# Fitting a minibinder to the helical face of ChaB

How does a binder cover a patch of small hydrophobic side chains while accommodating the polar and charged groups around it? That is the problem posed by this site on the cation transport regulator ChaB from Gammaproteobacteria. All structures and effects on binding described here come from computation rather than experiment.

Target sequence: MPYQDTNDLPDNVKHVLPEHAQAIYKEAFNSAWQQYRDPDDRRGDDSREETAHKVAWAAVKQSYRKGDDERWHKK

Starting minibinder, 82 residues: MLSEEEKERYIYRLIIILAPAPVDYGEDLSDEQKERLEEELNKVLNEYKEAVKKGDESFKNDKVFEELKKDLKKAFEKVINQ

Co-folded model of the target and the binder:
């Protein structure tokens, strides 16, 4: 299910990502949600939601890394 | 030449287009291959980001984003052929 605002993101995402990274997460999730509607487009046994979360984290990891404080910081 | 607002929008779009690649190509790869894939994808992303930063107006045409998708596929092929 797509997210309309970053405030709608899961608490565990919002708690560890800065605002800009949350925007990336949201847009990547929503794009992947649309792209992977059809199970035939997914790899493995992941659900639509699992696939979209994986894509969203991959998008964040392009510019951010997890720090020792368990929060994500710009690379 | 692109405005600063256009540059920001195109960089954001590059990130979103690239994001599925690790999922599409990388799920069945070894940990070492996943690391190499990340490196190759970052190289492609950085090349496109630098062109945007320099104001390359080709980003006003969607063809450049189709070229990005082809370069992502080439990056994957490079990893599996090493």
């Amino acid at each position: 299910m797509p997210y309309q605002d970053t405030n709608d993101l899961p608490d565990n995402v919002k708690h560890v990502l800065p605002e800009h990274a949350q925007a990336i997460y949201k847009e990547a999730f929503n794009s992947a949600w649309q792209q992977y509607r059809d199970p035939d487009d997914r790899r493995g046994d992941d659900s639509r939601e699992e696939t979209a979360h994986k894509v969203a984290w991959a998008a964040v990891k392009q510019s951010y890394r997890k720090g020792d404080d368990e929060r994500w910081h710009k690379k | 030449m692109l405005s600063e607002e256009e540059k920001e929008r195109y960089i954001y779009r590059l990130i979103i287009i690239l994001a599925p690649a690790p999922v599409d190509y990388g799920e069945d790869l070894s940990d070492e291959q996943k690391e190499r894939l990340e490196e190759e994808l970052n190289k492609v992303l950085n090349e496109y980001k630098e062109a945007v930063k320099k104001g390359d107006e080709s980003f006003k045409n969607d063809k450049v984003f189709e070229e990005l998708k082809k370069d992502l596929k080439k990056a994957f092929e490079k990893v599996i052929n090493q």

The binder lays its first helix across target residues including Ile24, Ala28, Val55 and Ala59, while its second helix reaches target Gln62. Each step is compared with the current lead, the best design so far, and its mutations are carried forward only if it ranks better.

## The central helix and its scaffold

What happens with A19L in the first helix? The variant ranks far worse. Binder Ala19 rests against target Ala59, and with leucine there the binder cannot be placed reliably. The two helices probably approach too closely to admit a larger side chain.

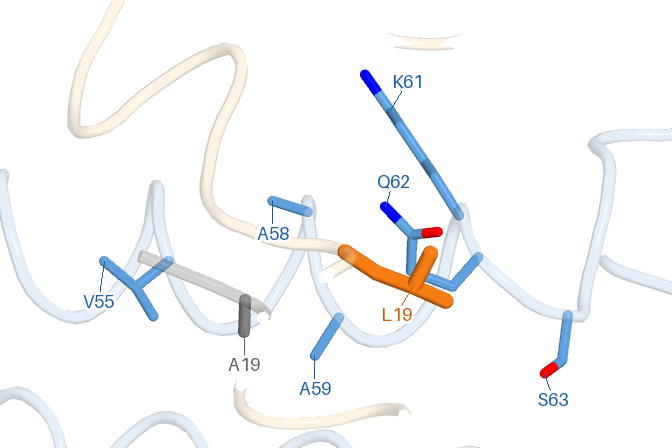
A19L laid onto the earlier pose near target Val55, Ala58 and Ala59, with the old side chain gray, the new one orange and target residues blue. Throughout, dashed lines are the polar contacts of just the one model drawn; only those that persist from model to model count as bonds in the text.

What does F76Y do in the third helix? The predicted effect is positive, and the mutation is kept. Neither ring makes lasting contact with ChaB, although binder Tyr12 gains a hydrogen bond to target His20. Any benefit from the added hydroxyl is presumably indirect.

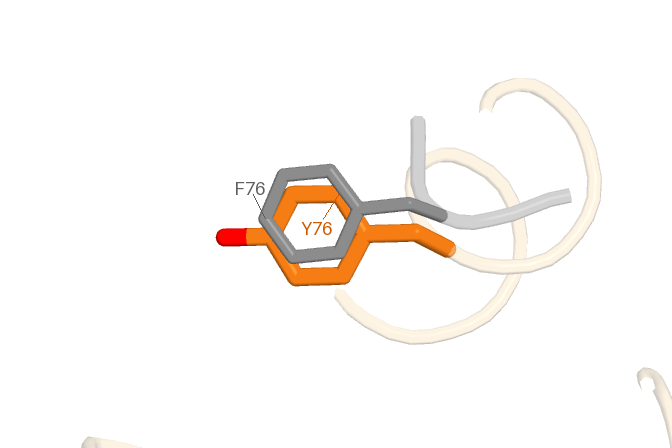
F76Y, with no target residue near enough to be drawn.

How does Y12L fare in the first helix? It is predicted to bind far better and joins the current lead. Binder Tyr12 lies against target His20 and Ile24, hydrogen bonding to the histidine. Leucine keeps only the Ile24 contact, while binder Asp24 gains packing against target Tyr36. A compact aliphatic side chain may suit this spot well enough to outweigh the lost bond.

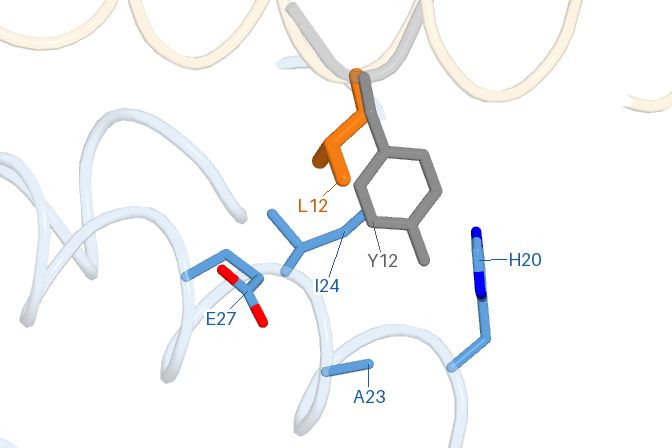
Y12L beside target His20, Ala23, Ile24 and Glu27.

What follows from E39N and K49S in the second helix? Predicted affinity increases, and both are retained. Binder position 39 has no stable target contact in either form, and Ser49 gives up the lysine's glancing contact with target Gln62 and Ser63. Elsewhere, binder Leu12 gains target Glu27 and binder Ile15 gains target Ile24, while binder Pro20 loses target Tyr36. The first helix may be settling differently, but neither mutation can be credited alone.

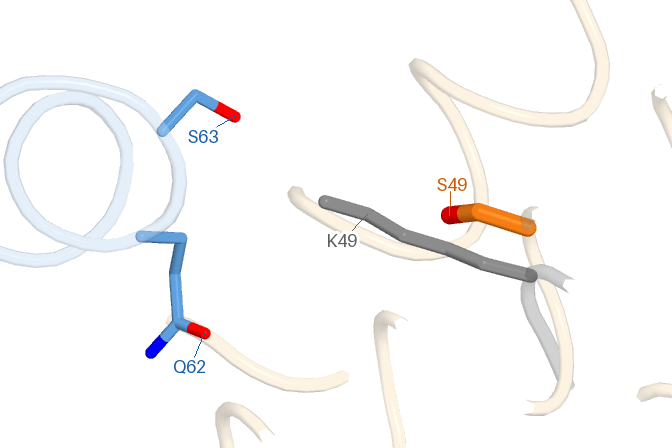
K49S near target Gln62 and Ser63.

What about L45T, also in the second helix? It ranks worse. Binder Leu45 leans on target Gln62, and the shorter, more polar threonine loses that contact. Binder Ile15 gains a backbone hydrogen bond to the same glutamine and binder Leu18 settles against it, apparently without making up the loss.

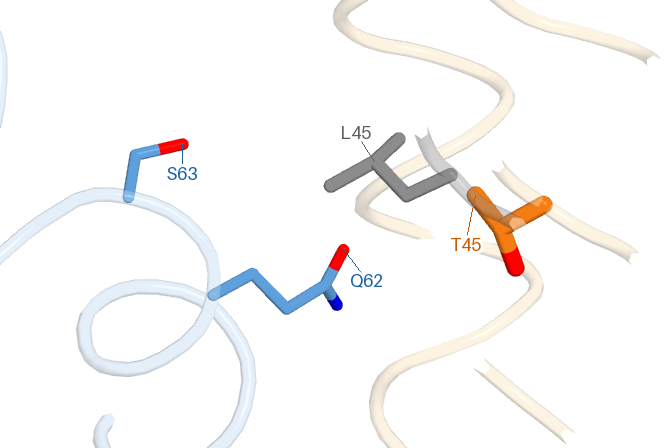
L45T beside target Gln62 and Ser63.

How does the first helix respond to I16T? Predicted affinity decreases sharply. Binder Ile16 covers target Glu27 and Ala28, whereas threonine meets target Ala28 and Ser31. The likely cost is trading hydrocarbon for a hydroxyl beside the alanine's nonpolar methyl group.

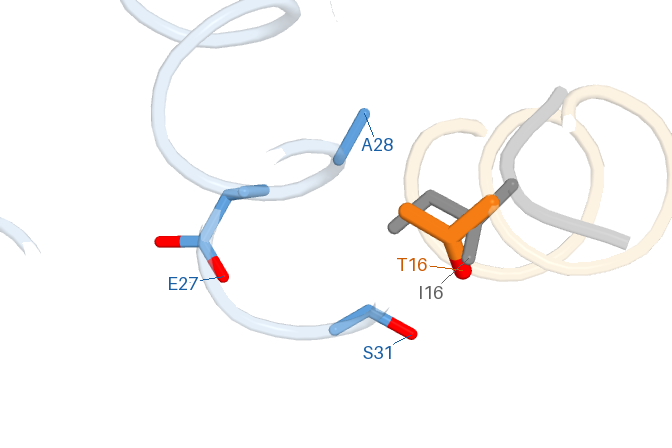
I16T with target Glu27, Ala28 and Ser31.

## The polar rim

What comes of pairing D24L with E38D? The predicted effect is negative. In the first helix, binder Asp24 hydrogen bonds to target Tyr36 and has a backbone hydrogen bond with Arg43 in a target loop. Leucine touches the tyrosine but makes neither bond. Binder Pro20 also regains target Tyr36, and binder Ile15 loses target Ile24. Position 38, in the binder's second helix, has no lasting contact either way. The missing bonds are a plausible cause, though the two mutations are not separated.

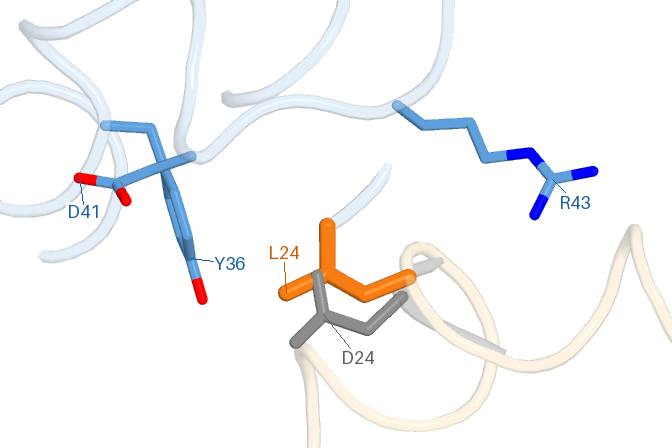
D24L among target Tyr36, Asp41 and Arg43.

What do two tryptophans, D28W and E38W, bring? The design ranks far worse. Binder Asp28, in the first helix, forms a salt bridge with target Arg43, while Trp28 finds no consistent partner. Binder Trp38 makes a new contact with target Glu27, and the binder adopts a different pose. Both the lost charge pair and the added bulk could contribute.

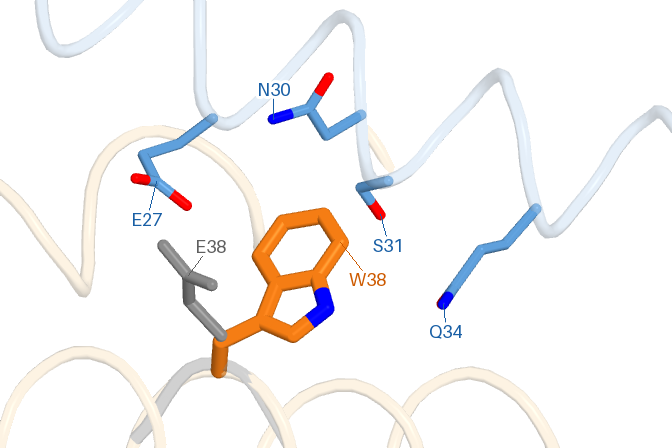
E38W near target Glu27, Asn30, Ser31 and Gln34, with the old binder laid onto the new pose.

How do N42H and E67K compare with the current lead? The pair is predicted to bind worse. From the second helix, binder Asn42 hydrogen bonds to the backbone of target Gln62, whereas histidine only grazes target Gln62 and Lys75. Position 67, in the binder's third helix, has no stable target contact with either charge. The amide may fit that backbone better than a ring does, but the charge reversal could also matter.

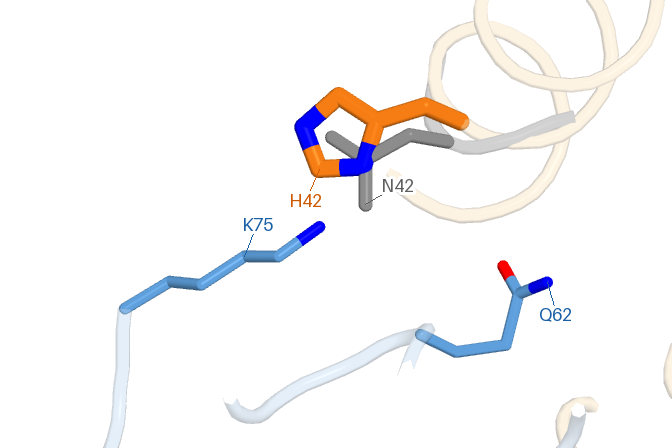
N42H beside target Gln62 and Lys75.

## Along the first helix

What is the effect of I16L with P20A? The predicted effect is strongly negative. In the current lead, binder Ile16 meets target Glu27 and Ala28, and binder Pro20 meets target Val55. The variant has no dependable binding arrangement. Both replacements are nonpolar, which suggests that side-chain shape or backbone geometry matters, without showing at which position.

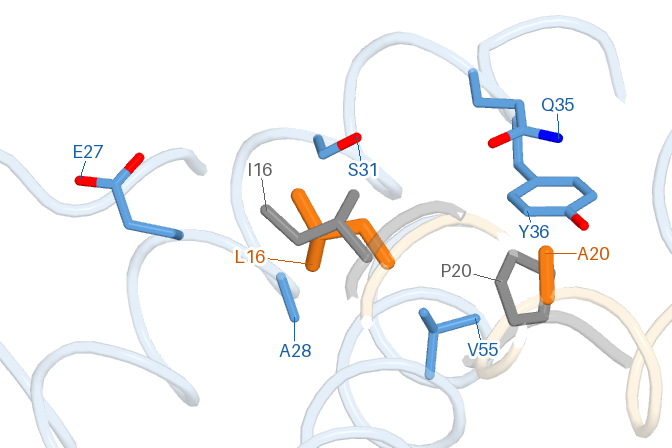
I16L and P20A with target Glu27, Ala28, Tyr36 and Val55.

Where do E8M and Y25D leave the design? It ranks far worse. Neither binder Glu8 nor Tyr25 consistently touches ChaB, yet the modelled complex becomes uncertain. The contacts do not explain this result.

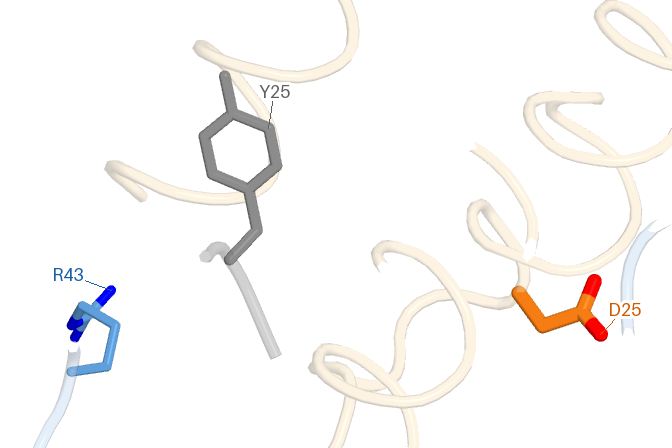
Y25D laid onto the earlier pose near target Arg43.

And Y25H on its own? Predicted affinity decreases greatly, and the binder's placement is again unreliable. Changing binder position 25 is therefore enough for a large loss. With both histidine and aspartate appearing in poorly ranked variants, the large tyrosine ring may support the binder's own structure.

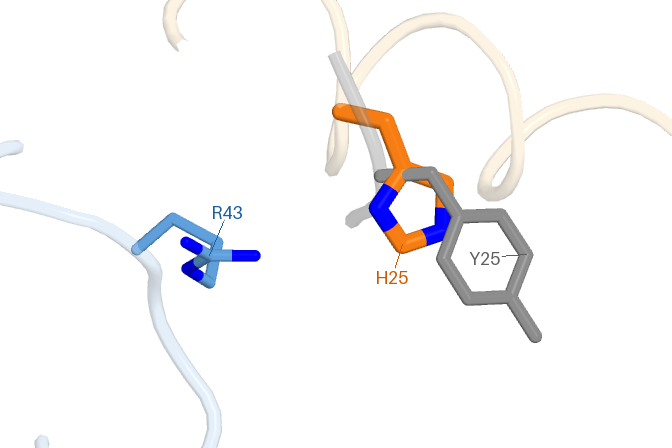
Y25H overlaid on the earlier pose beside target Arg43.

What does I15W change? The variant is predicted to bind far worse. Binder Ile15 spans target Ile24 and Ala59, and tryptophan leaves no convincing pose. Its broad, rigid ring is probably too large for the space.

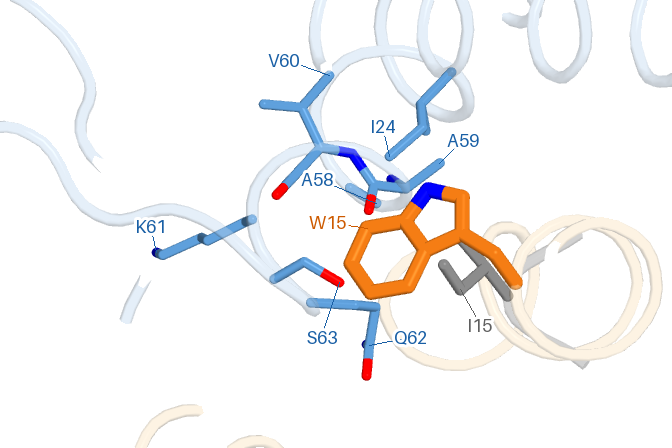
I15W laid onto the earlier pose among target Ile24, Ala59, Gln62 and Ser63.

What about I15V at the same position? It ranks worse. Valine, one carbon shorter, keeps target Ala59 but loses target Ile24. Binder Glu27 also loses its salt bridge with target Arg43 and sits near the like charge of target Asp46. Taken with the tryptophan result, this suggests that isoleucine is about the size the gap needs.

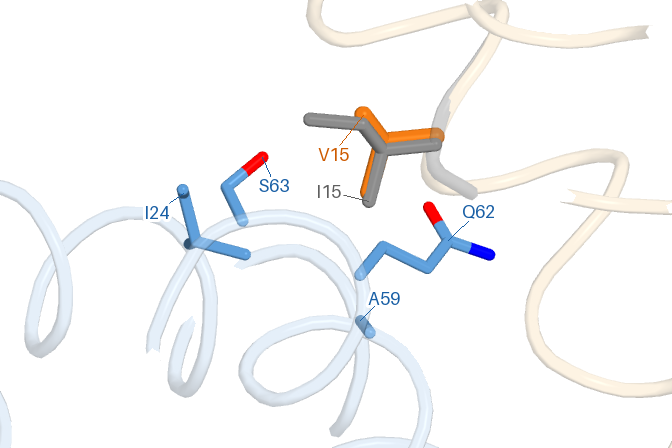
I15V near target Ile24 and Ala59.

How do I15W and I16Q behave together? Predicted affinity decreases steeply. The two binder isoleucines together cover target Ile24, Glu27, Ala28 and Ala59, and the variant cannot be positioned with confidence. I15W already causes a large loss alone, so the contribution of the polar glutamine is unknown.

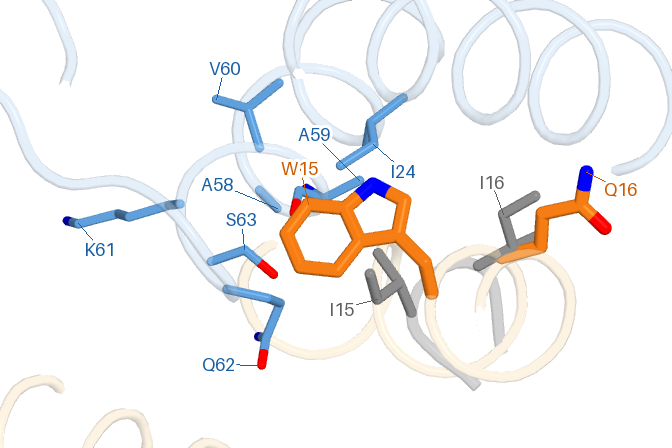
I15W and I16Q overlaid on the earlier pose near target Ile24, Ala59 and Gln62.

What results from V23L? The design ranks far worse. Binder Val23 sits against target Lys54 and Val55, while leucine yields no trustworthy bound model. The longer side chain probably crowds a close approach between the helices.

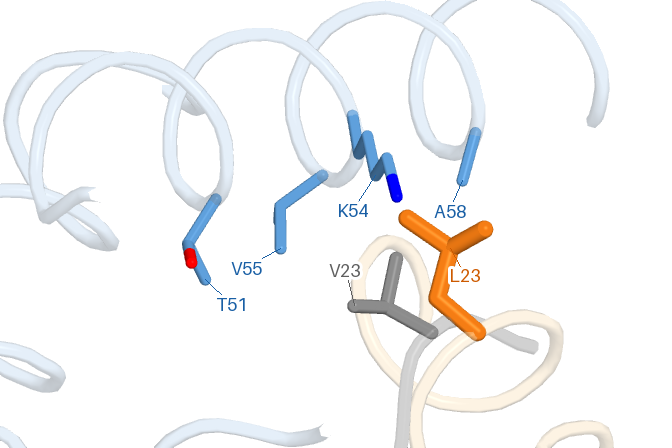
V23L laid onto the earlier pose beside target Thr51, Lys54, Val55 and Ala58.

## The whole interface

Which design ranks best overall? It carries Y12L, E39N, K49S and F76Y, ranks far better than the start, and has a confidently predicted interface.

Its sequence: MLSEEEKERYILRLIIILAPAPVDYGEDLSDEQKERLENELNKVLNEYSEAVKKGDESFKNDKVFEELKKDLKKAYEKVINQ

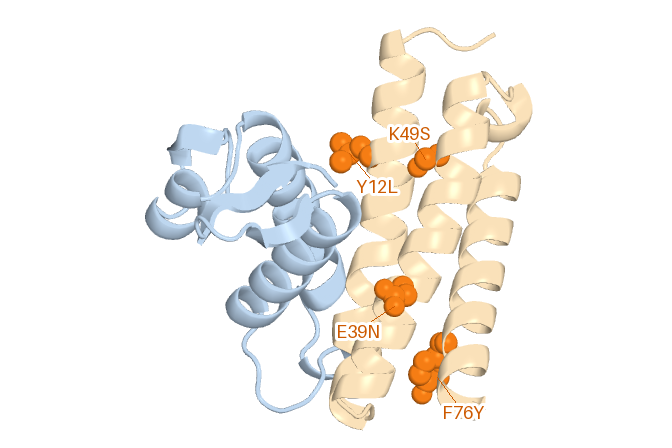
The final complex, with the target pale blue, the binder pale orange and the side chains from Y12L, E39N, K49S and F76Y as orange spheres.

What does ChaB want from a binder? The predictions favor a closely fitted nonpolar face on the first helix. Binder Leu12, Ile15 and Ile16 supply medium aliphatic side chains over target Ile24, Glu27, Ala28 and Ala59. The binder's compact Ala19, Pro20 and Val23 continue the face against target Ala59, Val55 and Lys54.

Around that core, the predictions favor matched polar groups: binder Asp24 hydrogen bonding to target Tyr36 and Arg43, and the binder's acidic Glu27 and Asp28 pairing with that arginine. On the second helix, the amide of binder Asn42 and the hydrocarbon of Leu45 hold target Gln62.

They argue against extra bulk at binder positions 15, 19 and 23, a shorter side chain at 15, and threonine at 16 or 45. They also favor keeping binder Tyr25, even though it has no lasting contact with the target.